The binder, an antibody Fv, covers a surface of a RelE/ParE family toxin from Xanthomonadaceae that runs from a charged helix through a less polar loop to the edge of a strand.

Target sequence: MKPAHWRPLARSDAEEAAAWYGEQGGPALELAFADALESATKTIARHPAIGSSRHAALLKLQDMRFWPLKGFPYLIFYVERETHVDLWRVLHAQRDIPAWMQESM

Starting design: VH: QITLKESGPTLVKPTQTLTLTCTFSGFSMSTFGTVLSWIRQPPGKALEWLASILGRDTKEYNPSLKSRLTVTKDTSKNQVVLTMTNMDPVDTATYYCAREENISFAYWGQGTLVTVSS VL: DIQMTQSPSSLSTSVGDRVTITCRASQDIKDDLAWYQQKPGKAPKLLIYDAKKLQSGVASRFSGSGSGTDFTFTISSLQPEDVATYFCQQTGDTPSTFGQGTKLEIK

Modelled complex:
């Protein structure tokens, strides 16, 4: 396995999403989001190649992959490194992925 | 409904190459996030993970057996194939294919017993 | 490789009894542990993942606990259909490794 390293923006993304679910559905929903995030992060760490690289060429990030959170419309964007995986973003699948991030500049 | 089924020879002579096929339904290897694995169990002994194939064609092998193992896929036939070279009587085991969920083996085929003897 | 050691190797007890099986990892595996049930001639069935989470469709009398290196699997009230061999597995590191199993029988 390759341990997951949280980049600052990915941590901020996750905290903002969790807080939003806490506001909408209370502590139980916030916990459910955190649990889904933990499970997805474990899967990425165990199997770094599991995520989709569908948009890698378009983003000029040759190694960028994404993996969904089960039960939530969120994706973890990450890059596999030699000894770890870098978690770059945690974005809402429809609202938070800007066109420039999906397209090559 | 997810199903998996192993097929191949049940008797192999020492030094021969074993080829086993896992045929599955209810999912596709072209669907990202799919991890299929081969696991064996010698009679009365612990399970041993052999190999996994992920997503587009990433492969993981048990380091102790890596030189003898090859895993390939045929997405159009919903099949994953294990090849194991230079079989020996100690390789006698039931061979399973399995699919992961939450980094654990949630779905298993029925298994196929392969006996290696002269 | 991470070694998984189960105890006991076999256990005979009565319907309704509480059953406890332990698994020890040779190094810290956090909560990356699964428990399986296997009946003769059948494939393993996943019961518990992430040390304590119940797999969908699995009876609530089965539970798991522990973290790090020491893990426990419990059947709160043994039923006749629970006669099987039980295995632990560390799921976090390559190669994934399994315990030798605990054969459970009813007196």
């Amino acid at each position: 396995m390759k341990p997951a390293h949280w980049r600052p923006l990915a941590r901020s993304d996750a905290e903002e999403a969790a807080a939003w679910y806490g506001e909408q559905g209370g502590p139980a929903l916030e916990l459910a989001f955190a649990d889904a995030l933990e499970s997805a992060t474990k899967t990425i760490a165990r199997h770094p190649a599991i995520g989709s690289s569908r948009h890698a060429a378009l983003l000029k990030l040759q190694d960028m992959r994404f993996w969904p959170l089960k039960g939530f419309p969120y994706l973890i964007f990450y890059v596999e490194r030699e000894t770890h995986v870098d978690l770059w973003r945690v974005l809402h699948a429809q609202r938070d992925i800007p066109a420039w991030m999906q397209e090559s500049m | 409904q997810i199903t998996l089924k192993e097929s191949g020879p049940t008797l192999v002579k020492p030094t021969q190459t074993l080829t086993l096929t896992c045929t599955f339904s209810g999912f596709s290897m072209s669907t990202f996030g799919t991890v299929l694995s081969w696991i064996r169990q010698p009679p009365g002994k612990a399970l041993e993970w052999l190999a996994s194939i992920l997503g587009r064609d990433t492969k993981e092998y048990n380091p102790s057996l890596k030189s003898r193992l090859t895993v390939t896929k045929d997405t159009s036939k919903n099949q994953v194939v294990l090849t194991m070279t230079n079989m020996d009587p100690v390789d006698t085991a039931t061979y399973y294919c399995a699919r992961e969920e939450n980094i654990s083996f949630a779905y298993w085929g029925q298994g196929t017993l392969v006996t290696v003897s002269s | 490789d991470i070694q998984m050691t189960q105890s006991p190797s076999s256990l005979s007890t009565s319907v309704g009894d509480r059953v406890t099986i332990t698994c020890r990892a040779s190094q810290d595996i956090k909560d990356d542990l699964a428990w399986y049930q296997q009946k003769p001639g059948k494939a393993p069935k996943l019961l518990i993942y992430d040390a304590k989470k119940l797999q969908s469709g699995v009876a609530s009398r089965f539970s798991g606990s522990g973290s790090g290196t020491d893990f426990t699997f419990t059947i709160s009230s043994l039923q006749p259909e629970d006669v099987a061999t039980y295995f632990c597995q560390q799921t976090g590191d390559t190669p994934s490794t399994f315990g030798q199993g605990t054969k459970l029988e009813i007196k």

All structures and binding effects here come from computer modelling, with nothing measured. Numbering is sequential along each chain, and binder residues are marked heavy or light.

At the start, light Asp31, Asp32 and Asp50 form salt bridges with target Lys42. Heavy Ile103 lies along the same helix, heavy Glu60 and Glu100 hydrogen-bond to target His47, and heavy Phe32 rests on target Ser52, Trp67 and Pro68.

Step 1 is light Thr91Trp/Gly92Trp. The threonine has a backbone hydrogen bond with target Arg46, and the glycine grazes target Met1 and Arg46. Predicted affinity falls sharply. No reliable pose emerges, perhaps because two indole rings overcrowd this loop.

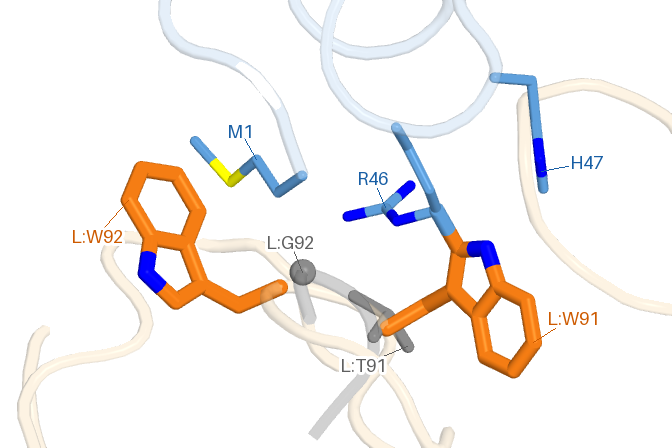
Light Thr91Trp/Gly92Trp beside target Met1, Arg46 and His47, with old side chains gray, new ones orange and target residues blue. These views use one predicted model apiece and draw its polar contacts as dashes; a bond that most other predictions lack is treated as absent in the text.

Step 2 combines heavy Glu100Ser with light Asp31Thr. The glutamate packs against and hydrogen-bonds to target His47, while the aspartate pairs with target Lys42 near the like charge of Glu38. The result is a large predicted loss. The complex cannot be modelled with confidence, and removing either polar contact could be responsible.

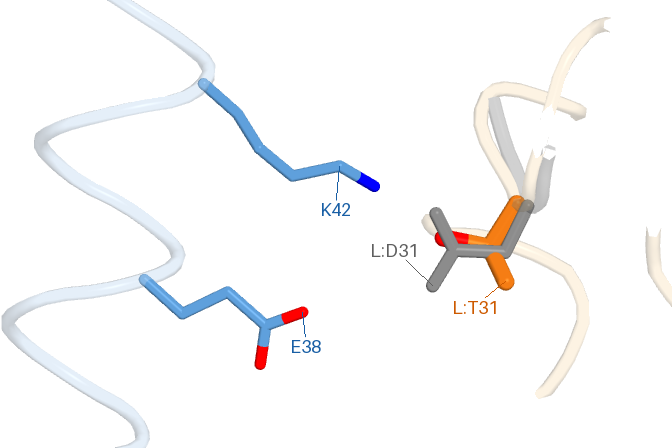
Light Asp31Thr, laid onto the earlier pose, with target Glu38 and Lys42.

Step 3 makes heavy Val35Gln/Ile103Thr and light Thr91Ala. The valine touches target His47 and Ile50, the isoleucine covers target Lys42, Thr43 and Arg46, and the threonine has its backbone bond with that arginine. The set is computed to be strongly unfavorable. Its pose is uncertain, though turning two hydrophobic contacts polar is a plausible cause.

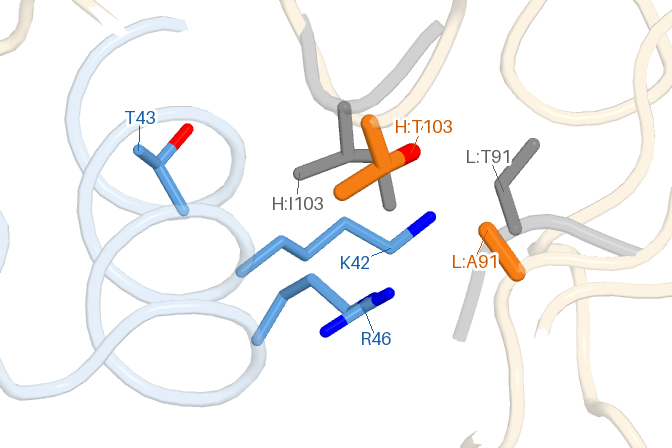
Heavy Ile103Thr and light Thr91Ala, laid onto the earlier pose, with target Lys42, Thr43 and Arg46.

Step 4, heavy Asn102Thr/Ile103Tyr, replaces the hydrogen-bond partner of target Ser39 and the isoleucine on the helix. This variant is predicted to bind far more weakly. There is no dependable pose to inspect, but tyrosine may be too large for the space.

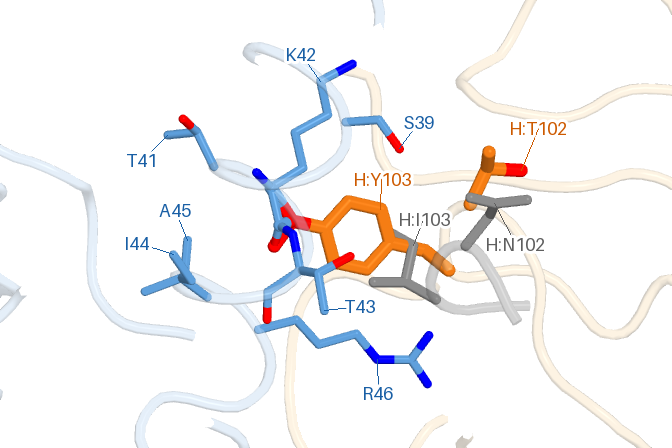
Heavy Asn102Thr/Ile103Tyr with target Ser39 and Thr41 through Arg46.

Step 5 takes heavy Ile103Thr alone, changing the side chain over target Lys42, Thr43 and Arg46. Predicted affinity falls, so the start remains the working design. Threonine touches the same residues and adds a backbone hydrogen bond with target Arg46, while light Asp93 loses its bond to target Met1. Isoleucine probably better suits the hydrocarbon stems of the lysine and arginine.

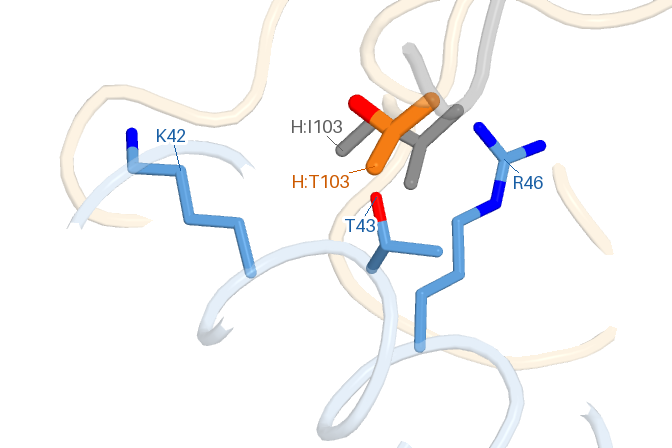
Heavy Ile103Thr with target Lys42, Thr43 and Arg46.

Step 6 is light Asp32Asn, at an aspartate salt-bridged to target Lys42. The mutation is computed to be favorable and enters the working design. Asparagine hydrogen-bonds to the lysine and packs against target Met1, although heavy Glu60 loses its links to target Arg46 and His47. With light Asp31 and Asp50 already beside the lysine, a neutral amide may relieve crowding of negative charge.

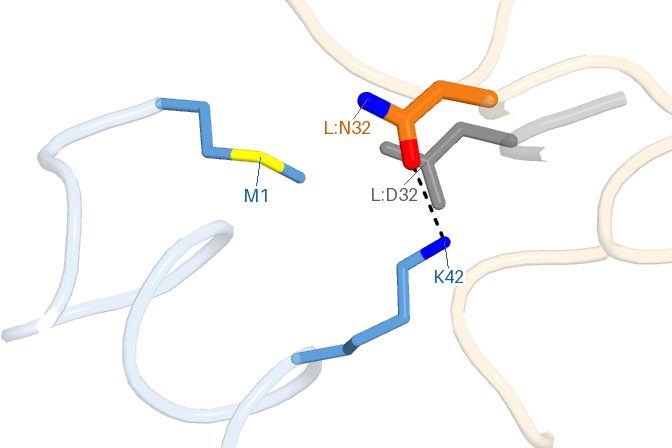
Light Asp32Asn with target Met1 and Lys42.

Step 7 is heavy Gly55Trp, where glycine only brushes target Ile50. Predicted affinity is essentially unchanged, and the mutation is set aside. Tryptophan bonds to the backbone of target Ile50 and leans on Ser52, and heavy Glu60 recovers its links. Losses elsewhere may offset this, as heavy Phe32, Glu101 and Asn102 release target Phe66, Lys70 and Ser39, respectively.

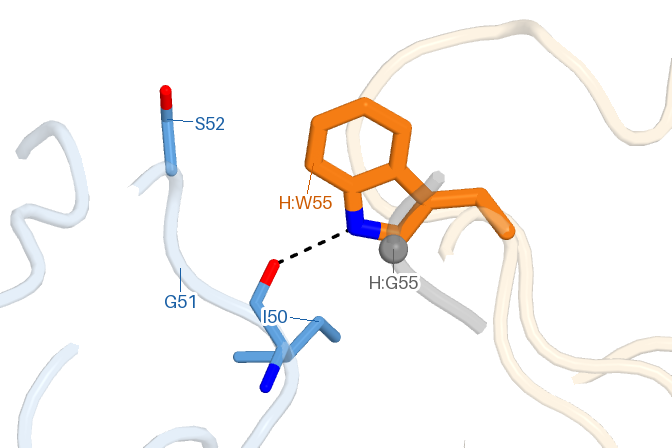
Heavy Gly55Trp with target Ile50, Gly51 and Ser52.

Step 8 makes light Asp31Asn/Gly92Tyr. The aspartate pairs with target Lys42 close to Glu38, and the glycine now shares a backbone hydrogen bond with target Met1. The variant is predicted to bind more tightly and becomes the working design. Asparagine hydrogen-bonds to the lysine, tyrosine adds packing on the methionine while keeping the backbone bond, and heavy Thr58 gains a bond to the backbone of target Ala49. Reduced repulsion, added packing or both may contribute.

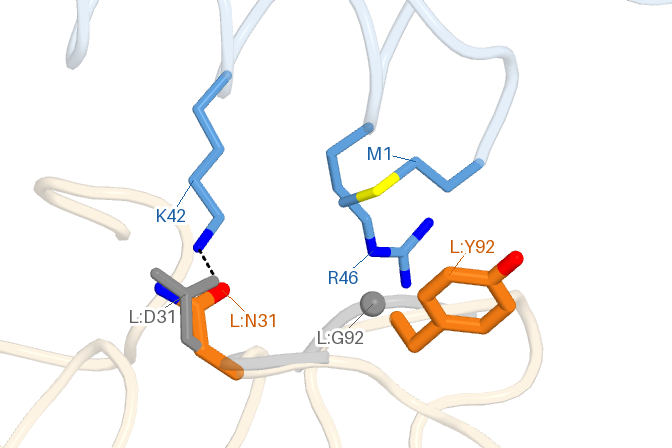
Light Asp31Asn/Gly92Tyr with target Met1, Lys42 and Arg46.

Step 9 is light Thr91Gln/Tyr92Met, at the residues contacting target Arg46 and Met1, respectively. It brings a large predicted loss. Both backbone bonds and the packing on target Met1 persist, so the contacts do not explain the result.

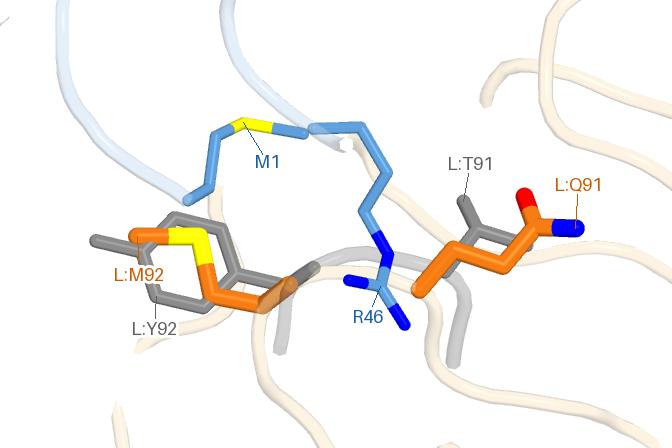
Light Thr91Gln/Tyr92Met with target Met1 and Arg46.

Step 10, heavy Arg56Asn, replaces a positive charge near target Arg54. Predicted affinity falls steeply. Asparagine bonds to the backbone of target Ala49, but heavy Thr58 loses its own bond there, and heavy Leu54 shifts from target His47 to Ala49. In this setting, the rearrangement may cost more than removing the repulsion saves.

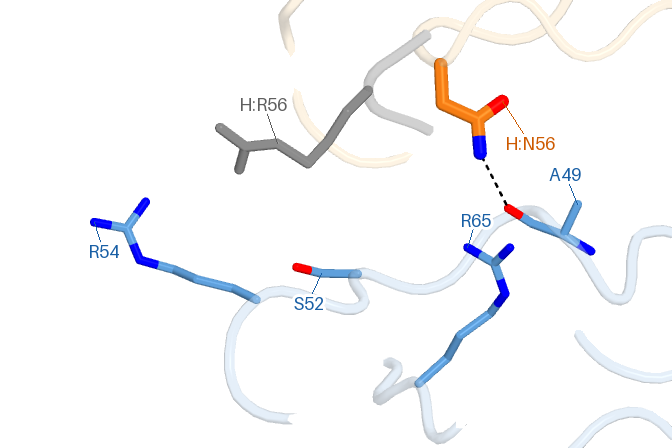
Heavy Arg56Asn with target Ala49, Ser52, Arg54 and Arg65.

Step 11 is light Asn32Asp, at the amide that touches target Met1 and hydrogen-bonds to Lys42. It is computed to be strongly unfavorable. The salt bridge returns and the methionine packing disappears. As in step 6, the position seems to prefer the amide, even beside a positive charge.

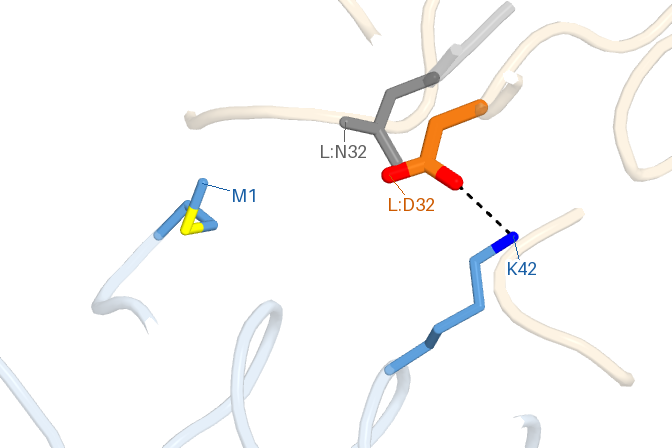
Light Asn32Asp with target Met1 and Lys42.

Step 12 joins heavy Arg56Ser/Glu100Gln to light Asn32Asp. The arginine lies near target Arg54, the glutamate holds target His47, and the asparagine meets target Met1 and Lys42. The predicted loss is large. Serine bonds to the backbone of target Ala49, glutamine preserves the histidine contacts, and aspartate pairs with the lysine. The light mutation could suffice, given step 11, so the heavy ones cannot be judged separately.

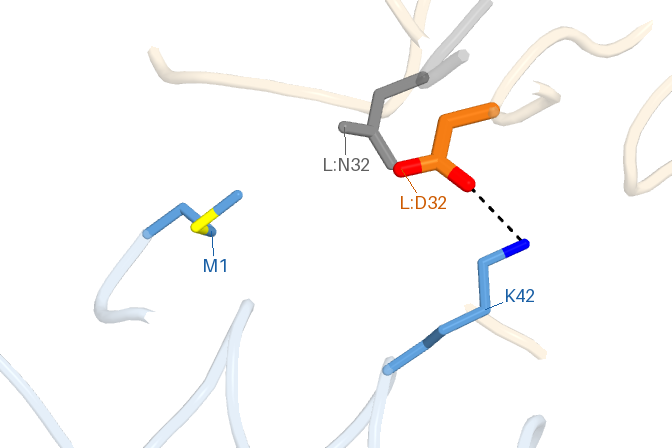
Light Asn32Asp in the step 12 variant, with target Met1 and Lys42.

Step 13 makes heavy Thr58Glu and light Asn32Phe/Tyr92Gln. The threonine bonds to the backbone of target Ala49, the asparagine bonds to target Lys42, and both light residues touch target Met1. The variant is predicted to bind much more weakly. Glutamate gains a salt bridge with target Arg65, phenylalanine lies against the methionine and lysine, and glutamine keeps the tyrosine's contacts. The lost hydrogen bonds may outweigh the new ion pair.

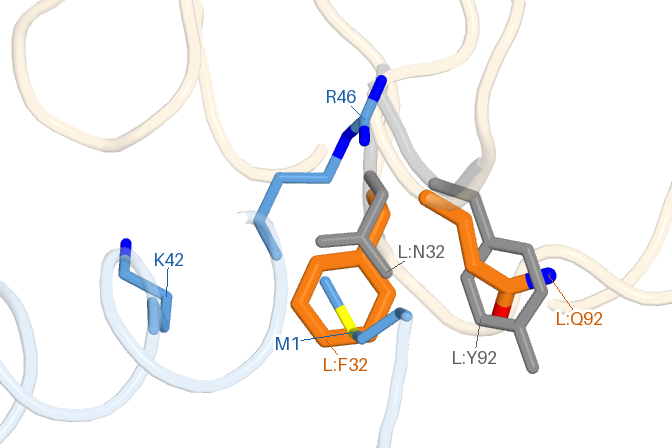
Light Asn32Phe/Tyr92Gln with target Met1, Lys42 and Arg46.

Step 14 combines heavy Gly55Trp/Arg56Asn with light Asn31Asp. The glycine skims target Ile50, the arginine sits near target Arg54, and the asparagine bonds to target Lys42. Predicted affinity rises, and all three mutations enter the working design. Heavy Trp55 and Asn56 bond to the backbones of target Ile50 and Ala49, with the indole against target Ile50 and Ser52. Light Asp31 and heavy Glu60 regain their salt bridges. Separately, the tryptophan is neutral and the asparagine a large predicted loss, so they may cooperate in shaping the loop, though the light mutation could also contribute.

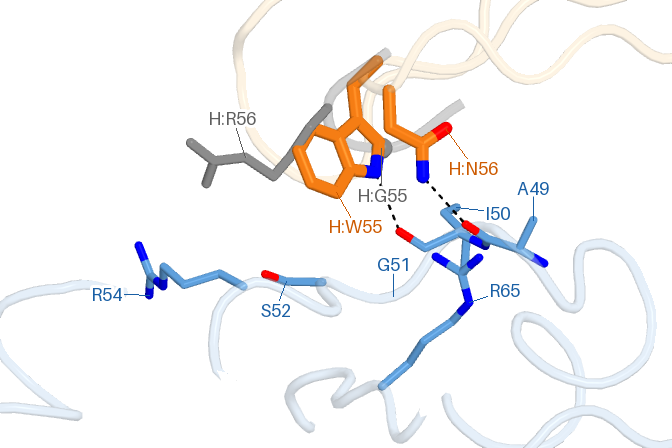
Heavy Gly55Trp/Arg56Asn with target Ala49 through Ser52, Arg54 and Arg65.

Step 15 is heavy Phe32Ser/Val35Leu. The phenylalanine spans target Gly51, Ser52, Phe66, Trp67 and Pro68, and the valine touches target His47. The pair is computed to be highly unfavorable. Leucine keeps the histidine contact, but serine scarcely reaches target Trp67, which makes the missing aromatic ring the likelier cause.

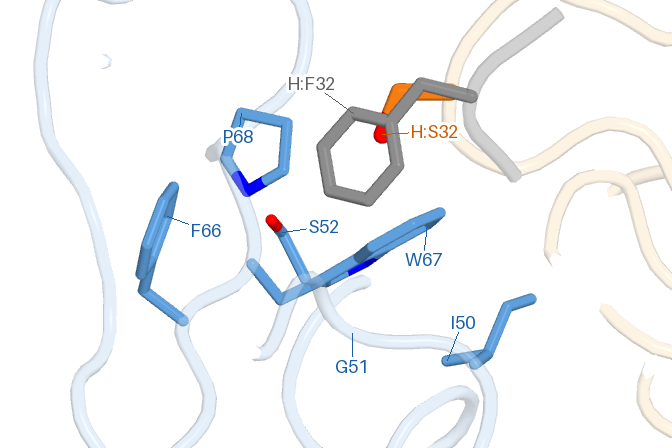
Heavy Phe32Ser with target Ile50 through Ser52 and Phe66 through Pro68.

Step 16, heavy Glu101Asp, shortens a side chain in marginal contact with target Lys70. Predicted affinity holds about level, and the working design keeps glutamate. Aspartate makes no lasting contact, suggesting that this position contributes little here.

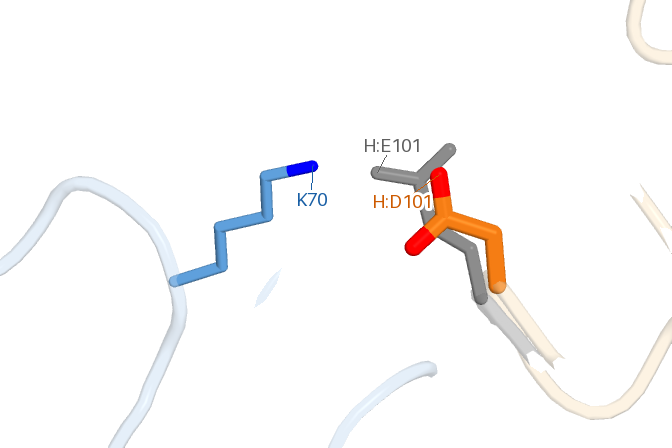
Heavy Glu101Asp with target Lys70.

Step 17 pairs heavy Leu54Met with light Lys53Asp. The leucine rests on target Ile50, and the lysine lightly touches target Asp35 and Ser39. A large predicted loss follows. Methionine reaches target His47 and Ile50, the aspartate finds no steady partner, and heavy Glu60 loses its links to target Arg46 and His47. That disruption may be responsible, as may a new negative charge near target Asp35.

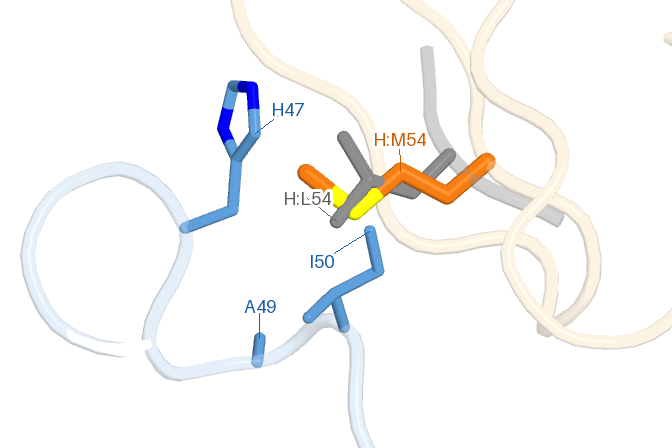
Heavy Leu54Met with target His47, Ala49 and Ile50.

The best design is that of step 14, which differs from the start by heavy Gly55Trp/Arg56Asn and light Asp32Asn/Gly92Tyr. It is predicted to bind far more tightly than the start, with a confidently modelled interface.

Final design: VH: QITLKESGPTLVKPTQTLTLTCTFSGFSMSTFGTVLSWIRQPPGKALEWLASILWNDTKEYNPSLKSRLTVTKDTSKNQVVLTMTNMDPVDTATYYCAREENISFAYWGQGTLVTVSS VL: DIQMTQSPSSLSTSVGDRVTITCRASQDIKDNLAWYQQKPGKAPKLLIYDAKKLQSGVASRFSGSGSGTDFTFTISSLQPEDVATYFCQQTYDTPSTFGQGTKLEIK

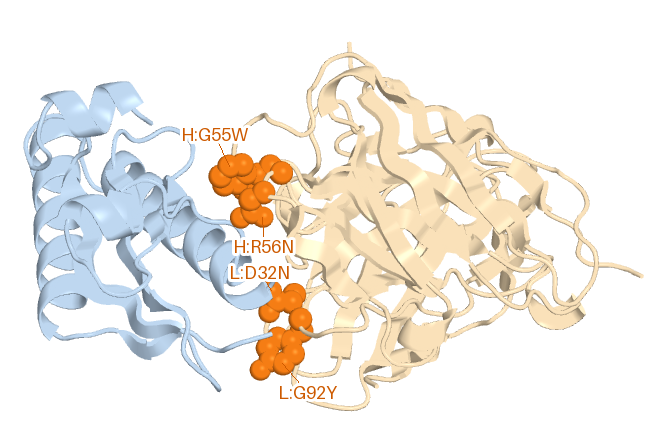
The final complex, with the target pale blue, the binder pale orange and side chains that differ from the start as orange spheres.

Along the target helix, the predictions favor hydrophobic heavy Ile103, with heavy Glu60 and light Thr94 as polar partners for target Arg46. Around target Lys42, the best design has acidic light Asp31 and Asp50 but neutral light Asn32, which is preferred over aspartate although its direct contacts vary between models. Light Tyr92 and Asp93 cover target Met1, but neither is tested alone.

Over the loop and strand, the predictions favor aromatic heavy Phe32, aliphatic heavy Val35 and Leu54, and heavy Glu100 bonded to target His47. Heavy Trp55 and Asn56 hydrogen-bond to the loop backbone and are favored only in combination. The changes to avoid are another acid at light 32, threonine at heavy 103, heavy Arg56Asn by itself and, on the evidence of combined mutations, a small residue at heavy 32 or paired tryptophans at light 91 and 92.